Reshaping a nanobody against TonB

The target is the bacterial energy transducer TonB: MSQKPQRKKQFVRTPAYPGGSKALRDFIQRNVRYPTEALVKRIEGDVHVAFEVDEEGYVHRPRVLRGIGYGCDEEAVRVVSLLRYRPVRNRGVKVTAHMDLVIHFRLPSAQPLEIVYHYRPASDS

The starting binder is a nanobody (VHH): QVQLQESGGGLVQAGGSLRLSCAASGSIFGIQIMGWYRQAPGKQRELLASITDDGKTAYADSVKDRFTISRDNAKNTVYLQINSLKPEDTAVYYCNSLLVRGYRVFDQYWGQGTQVTVSS

Structure prediction before any mutation:
């Protein structure tokens, strides 16, 4: 026997979102609602959501790792629960991928813009 | 495009009261929330009170027992009643509106500001 065949490596792929990261961001953009309690108090922040994706692409056990309250945590979990990833075609391996996302709650700045033309009279002074 | 017009500022003695008004005009459909801010010289603009289109309110802790926000939807006007005024309430008071168009998509508008000066 001159050479032993190289063993085919079996690996687990990270779940892919259909249409990639742009499609994922677009889905979040369309589906996240700013909670009224957060909006009226002008609360901003990041909600960190951990979840699992099975081999069929379904999301399980979405949970907040770090939240901001005011309904934002619940809203972030709700939207993550709506995600559907592409199924994994590795049929010999049960796949449960651990994932996380950050859902950003941001409002326009309340501070005046400091980009004010500091006009200097008299040309070329 | 939304225009906000503030009125009701002025000079008042400590312990006095003023009623600030903010009339909204223009393309006002979809304003979700209006609010009042103030800015004293050298300080950041701070939120005082907010009101939603369905009447839910919020107040900064520093003013919640002295200030009251209200709205008249028929006039597209928001009011801030400011009572028991102190010299530290001296600032320019600004009206603010947000049109919420989606996740992280807002149109924000400001009035020109109205000066409140509280003398001791």
């Amino acid at each position: 026997m001159s050479q032993k065949p190289q063993r085919k490596k079996q690996f687990v792929r990270t779940p892919a979102y259909p249409g990639g990261s742009k499609a994922l961001r677009d889905f979040i953009q369309r589906n996240v609602r700013y909670p009224t309690e957060a909006l009226v108090k002008r609360i901003e922040g990041d909600v960190h959501v951990a979840f699992e994706v099975d081999e069929e692409g379904y999301v399980h056990r979405p949970r907040v790792l770090r939240g901001i309250g005011y309904g934002c945590d619940e809203e972030a979990v709700r939207v993550v629960s709506l995600l559907r990833y592409r199924p994994v075609r590795n049929r010999g391996v049960k796949v449960t991928a651990h994932m996380d996302l950050v859902i950003h709650f941001r409002l326009p700045s309340a501070q005046p813009l400091e980009i004010v033309y500091h006009y200097r009279p008299a040309s070329d002074s | 495009q939304v225009q906000l017009q503030e009125s009701g500022g002025g000079l008042v003695q400590a312990g006095g009261s003023l009623r600030l008004s903010c009339a909204a005009s223009g393309s006002i459909f979809g304003i979700q929330i209006m609010g009042w801010y103030r800015q004293a010289p050298g300080k950041q603009r701070e939120l005082l009170a907010s009101i939603t289109d369905d009447g839910k309110t919020a107040y900064a802790d520093s003013v919640k027992d002295r200030f009251t926000i209200s709205r008249d939807n028929a006039k597209n006007t928001v009011y801030l009643q400011i009572n028991s005024l102190k010299p530290e309430d001296t600032a320019v008071y600004y009206c603010n509106s947000l049109l919420v168009r989606g996740y992280r998509v807002f149109d924000q508008y400001w009035g020109q500001g109205t000066q409140v000066t509280v003398s001791s």

The site includes the target's helical residues L39, V40 and K41, nearby loop residues Y34 and R42, and a loop running from L107 to Q111. Numbering is sequential along each chain, not by an antibody scheme. Nothing here is measured: all structures and binding outcomes are model predictions.

Each round alters the baseline, the best design so far. Substituted residues belong to the binder, and the residues they contact belong to the target.

Round 1. Problem: In CDR3, F106 rests against Y34, L107 and P108, while Q108 touches P108 and hydrogen-bonds to the S109 backbone. Do F to V at position 106 and Q to N at position 108 strengthen the binder's hold? Solution: Yes, predicted binding strengthens, and this becomes the baseline. V106 only grazes P108, and N108 keeps just its P108 contact. However, the binder shifts, and its I33 backbone gains a hydrogen bond to target R42. The smaller side chains may allow a better seating.

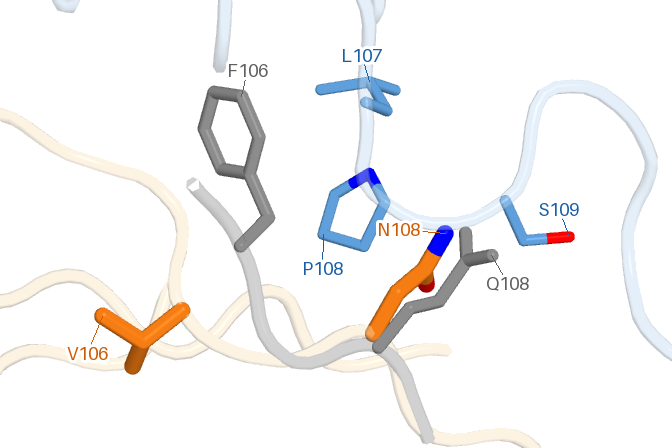
F106V and Q108N near target L107, P108 and S109, with the old binder overlaid on the new pose; old side chains are gray, new ones orange and target residues blue. These views use one predicted model apiece and draw its polar contacts as dashes; the description keeps to bonds found in a majority of the models.

Round 2. Problem: In CDR3, V105 lies against Y34, L39 and P108, and N108 against P108. How do V to F at position 105 and N to Q at position 108 affect the bound state? Solution: It is predicted to be destabilised, so the baseline stays. The binder docks differently, with F105 on Q29 and Q108 brushing P112. The ring may be too large for valine's hydrophobic niche.

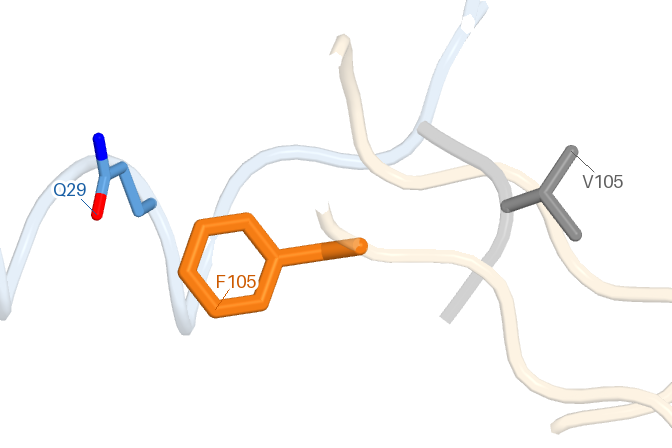
V105F and target Q29, with the old binder overlaid on the new pose.

Round 3. Problem: In CDR3, Y103 leans on R33 and shares a backbone hydrogen bond with Y34, while D107 grazes P108. Keep or toss Y to G at position 103 with D to G at position 107? Solution: Keep; predicted binding improves, giving a new baseline. G103 gives up R33 but retains the bond, which needs no side chain, and G107 still grazes P108. Binder V100 now meets L39, and binder W110 meets A110. Glycine's flexibility may help the loop settle.

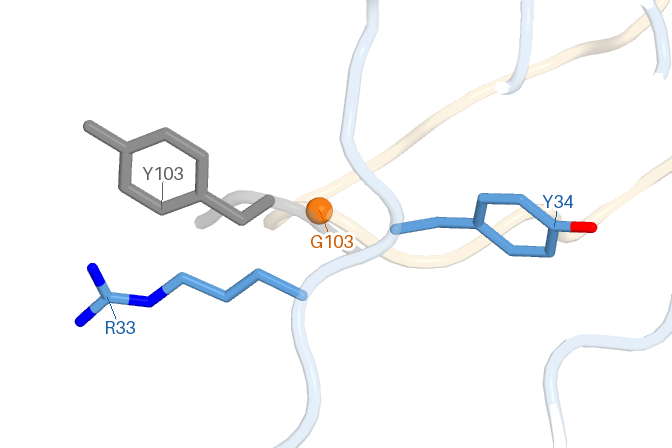
Y103G beside target R33 and Y34.

Round 4. Problem: In CDR3, L98 nestles against L39, R42 and L107, and G107 skims P108. Do L to V at position 98 and G to P at position 107 tighten the hold? Solution: No, predicted binding is far weaker, and the pair is dropped. No reliable pose emerges, so the cause is uncertain. Valine may fall short of leucine's partners, or proline may constrain the loop.

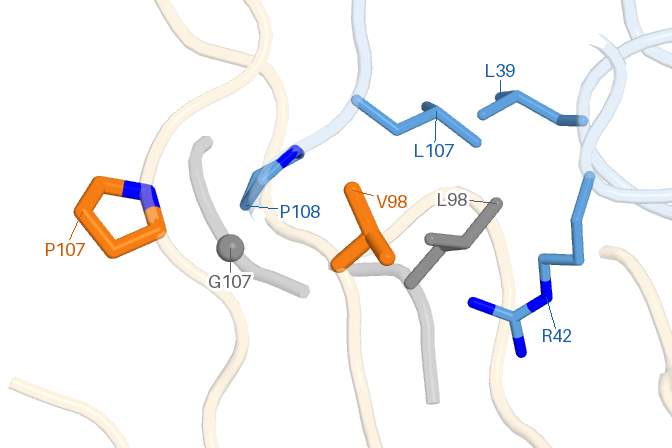
L98V and G107P with target L39, R42, L107 and P108.

Round 5. Problem: In CDR1, I31 and Q32 make no lasting target contact. What do I to D at position 31 and Q to L at position 32 do to the bound state? Solution: The model predicts stabilisation, and this becomes the baseline. Neither new residue steadily touches the target, though binder T52 gains contact with V40. The contacts do not really explain the gain.

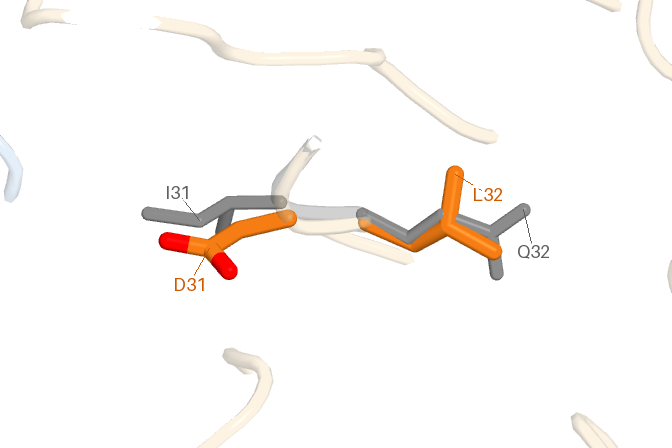
I31D and Q32L, with no target residue close enough to draw.

Round 6. Problem: I33 in CDR1 covers L39 and V40 and bonds to R42 through its backbone, while K56 in CDR2 grazes V40. Keep or toss I to V at position 33 with K to L at position 56? Solution: Either; predicted binding is about the same, and the baseline stays. V33 keeps L39 and the bond but loses V40, and binder L98 loses L39. L56 reaches T36 and V40, so hydrophobic gains and losses may cancel.

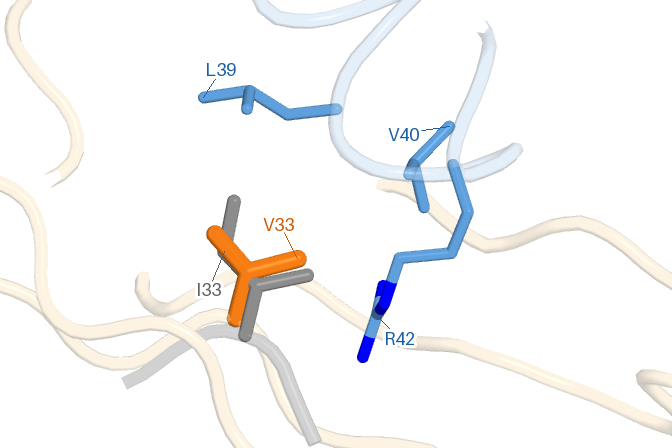
I33V with target L39, V40 and R42.

Round 7. Problem: G35 in CDR1 barely reaches R42, and T57 in CDR2 barely reaches V40. Do G to W at position 35 and T to M at position 57 strengthen binding? Solution: No, it is predicted to be far weaker, and both are discarded. W35 presses on R42, M57 has no steady partner, and the binder shifts. Target R42 trades its hydrogen bonds with binder I33 and S50 for one with Y37, suggesting that the tryptophan crowds it.

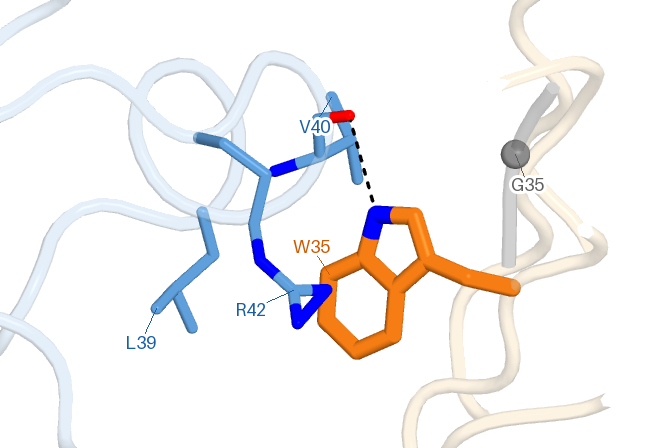
G35W with target L39, V40 and R42.

Round 8. Problem: In CDR3, G103 bonds to the Y34 backbone and G107 skims P108. How does the bound state respond to G to M at position 103 and G to Y at position 107? Solution: It is less stable in the model, so the baseline stands. M103 keeps the bond and adds R33, and Y107 touches Q111, but binder V100 leaves L39. The added contacts may come at a cost to loop shape.

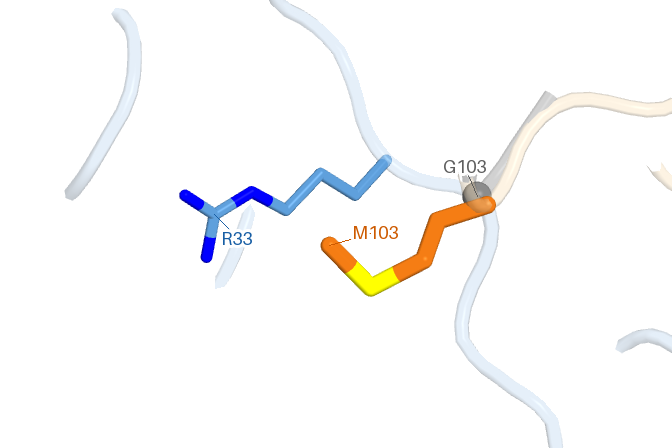
G103M beside target R33.

Round 9. Problem: S27 in CDR1 has no steady target partner, and G107 in CDR3 grazes P108. Keep or toss S to G at position 27 with G to E at position 107? Solution: Toss; predicted binding is much worse. G27 remains out of contact, E107 only brushes P108 and Q111, and binder I33 loses its bond to R42. An acid with no positive partner may suit position 107 poorly, though G27 could also unsettle CDR1.

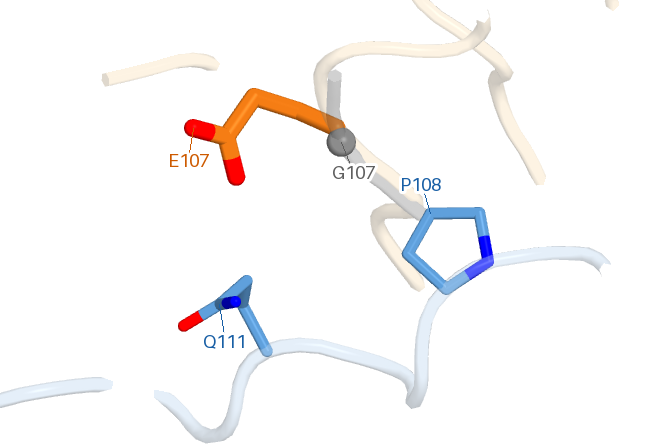
G107E near target P108 and Q111.

Round 10. Problem: In CDR3, S97 grazes R42. N108 now touches P108 and A110 and hydrogen-bonds to the backbones of P108 and Q111. Do S to N at position 97 and N to K at position 108 improve the grip? Solution: No, predicted binding falls sharply, and neither is kept. The model finds no trustworthy pose. Lysine may be too long to replace asparagine, or N97 may disturb the loop's base.

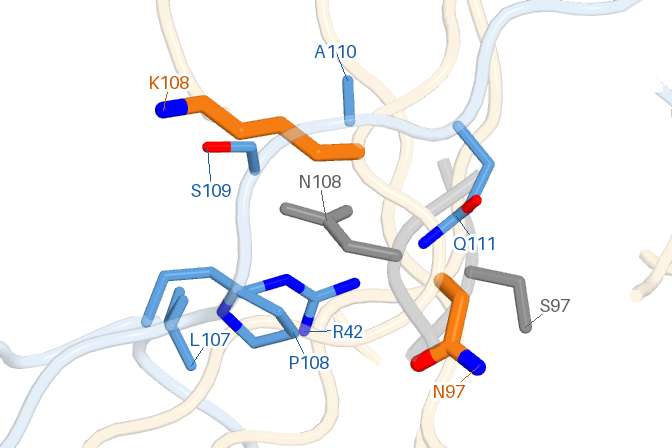
S97N and N108K overlaid on the earlier design's pose, with target R42 and L107 through Q111.

Round 11. Problem: In CDR3, S97 skims R42 while L98 contacts L39, R42 and L107. How would you characterise the impact of S to M at position 97 and L to F at position 98? Solution: The modelled bound state is strongly destabilised, so the baseline remains. M97 has no steady contact, and F98 keeps R42 and L107 but loses L39. Binder V100 also leaves L39, and target R42 bonds to binder Y37 instead of I33. The extra bulk probably disrupts the fit.

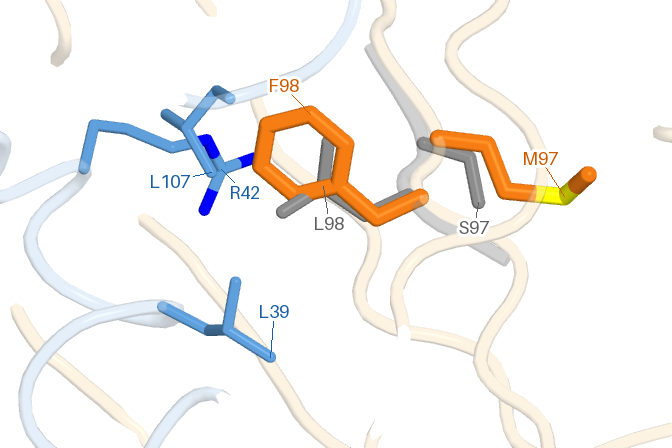
S97M and L98F with target L39, R42 and L107.

Round 12. Problem: In CDR3, G103 bonds to Y34, and N108 engages P108, A110 and Q111. Keep or toss G to Y at position 103 with N to Q at position 108? Solution: Either; predicted binding hardly changes, and the baseline is retained. Y103 keeps its bond and regains R33. Q108 holds P108 but loses A110 and Q111, while binder V100 leaves L39 and binder Y109 leaves Q111. Both positions seem to allow some latitude.

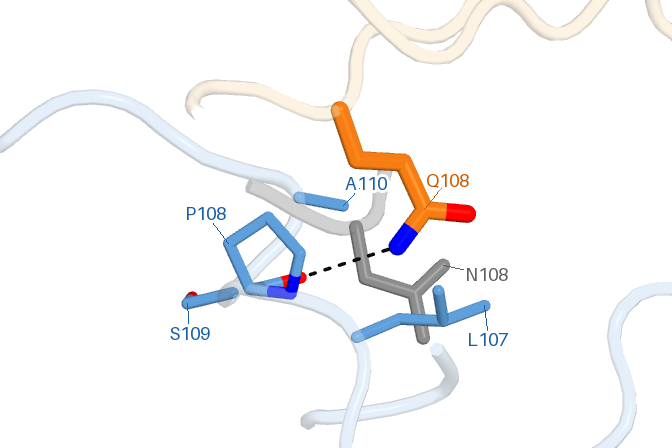
N108Q with target L107, P108, S109 and A110.

Round 13. Problem: In CDR1, M34 and G35 each lightly touch R42. Do M to T at position 34 and G to N at position 35 strengthen the hold? Solution: No, it is predicted to weaken greatly, and the pair is set aside. T34 loses contact, N35 only grazes R42, and the binder shifts. As in round 7, target R42 exchanges its bonds to binder I33 and S50 for one to Y37. Position 35 may have no room for a side chain.

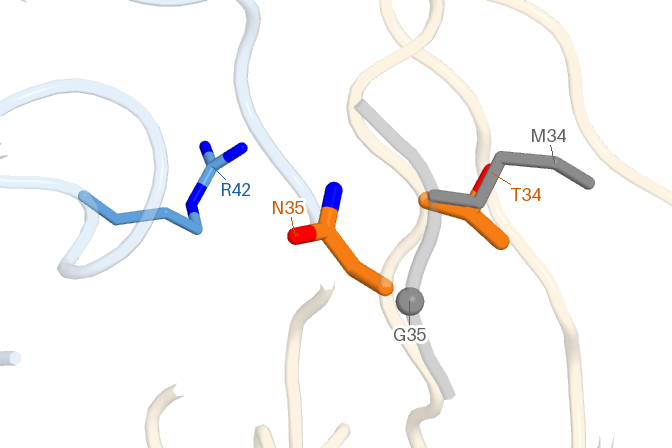
M34T and G35N near target R42, with the old binder overlaid on the new pose.

Round 14. Problem: In CDR3, L98 contacts L39, R42 and L107, and V105 contacts Y34, L39 and P108. What happens to the bound state with L to Y at position 98 and V to I at position 105? Solution: It is predicted to lose stability, leaving the baseline in place. Y98 adds P108, but I105 loses Y34, and target R42 again swaps its bonds to binder I33 and S50 for one to Y37. The larger residues seem to displace better interactions than they add.

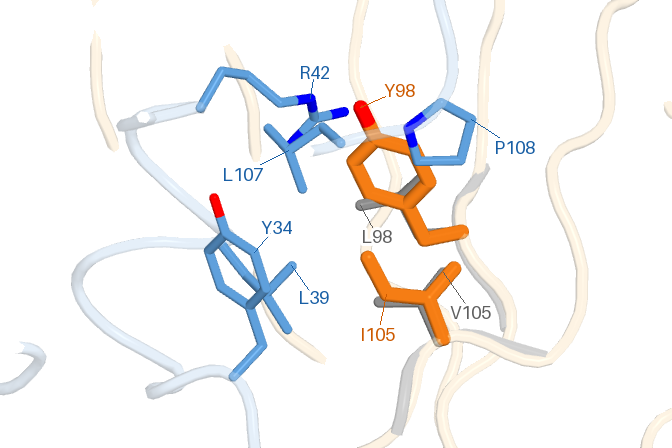
L98Y and V105I with target Y34, L39, R42, L107 and P108, the old binder overlaid on the new pose.

Round 15. Problem: S50 in CDR2 touches V40 and hydrogen-bonds to its backbone and to R42, while G103 in CDR3 bonds to Y34. Keep or toss S to E at position 50 with G to F at position 103? Solution: Toss; predicted binding is far worse, with no dependable pose. Since position 103 tolerates tyrosine, glutamate is the likelier cause. Its charge complements arginine, but it may not fit where serine does.

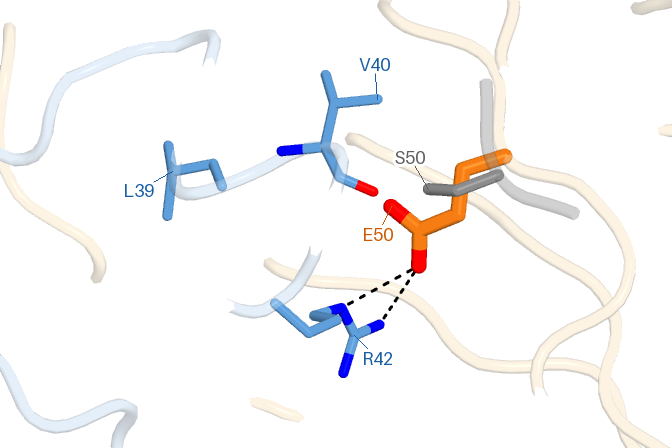
S50E with target L39, V40 and R42.

The best design comes from round 5 and carries I31D, Q32L, Y103G, F106V, D107G and Q108N. Its modelled interface is confident, and it is predicted to bind far better than the start: QVQLQESGGGLVQAGGSLRLSCAASGSIFGDLIMGWYRQAPGKQRELLASITDDGKTAYADSVKDRFTISRDNAKNTVYLQINSLKPEDTAVYYCNSLLVRGGRVVGNYWGQGTQVTVSS

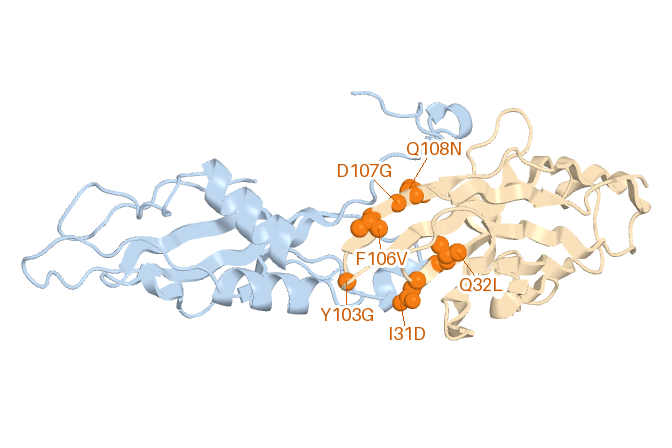
The final complex, with the target pale blue, the binder pale orange and side chains that differ from the start as orange spheres.

The predictions favor a binder that holds target R42 with hydrogen bonds from its I33 backbone, small polar S50 and N96, with glycine leaving room at position 35. They favor modest aliphatic side chains, binder I33, L98, V100 and V105, around target L39, while binder L47, T52 and A58 cover the stretch from V40 to R42. Binder position 103 offers its backbone to target Y34, and an amide side chain at 108 suits the target backbone at P108.

Because substitutions come in pairs, individual blame is inferred. Still, the predictions argue against enlarging binder positions 35, 50, 97 or 105, replacing L98, or putting proline, tyrosine or glutamate at 107. Above all, they disfavor changes that cost binder I33 its hydrogen bond to target R42, even when new contacts appear elsewhere.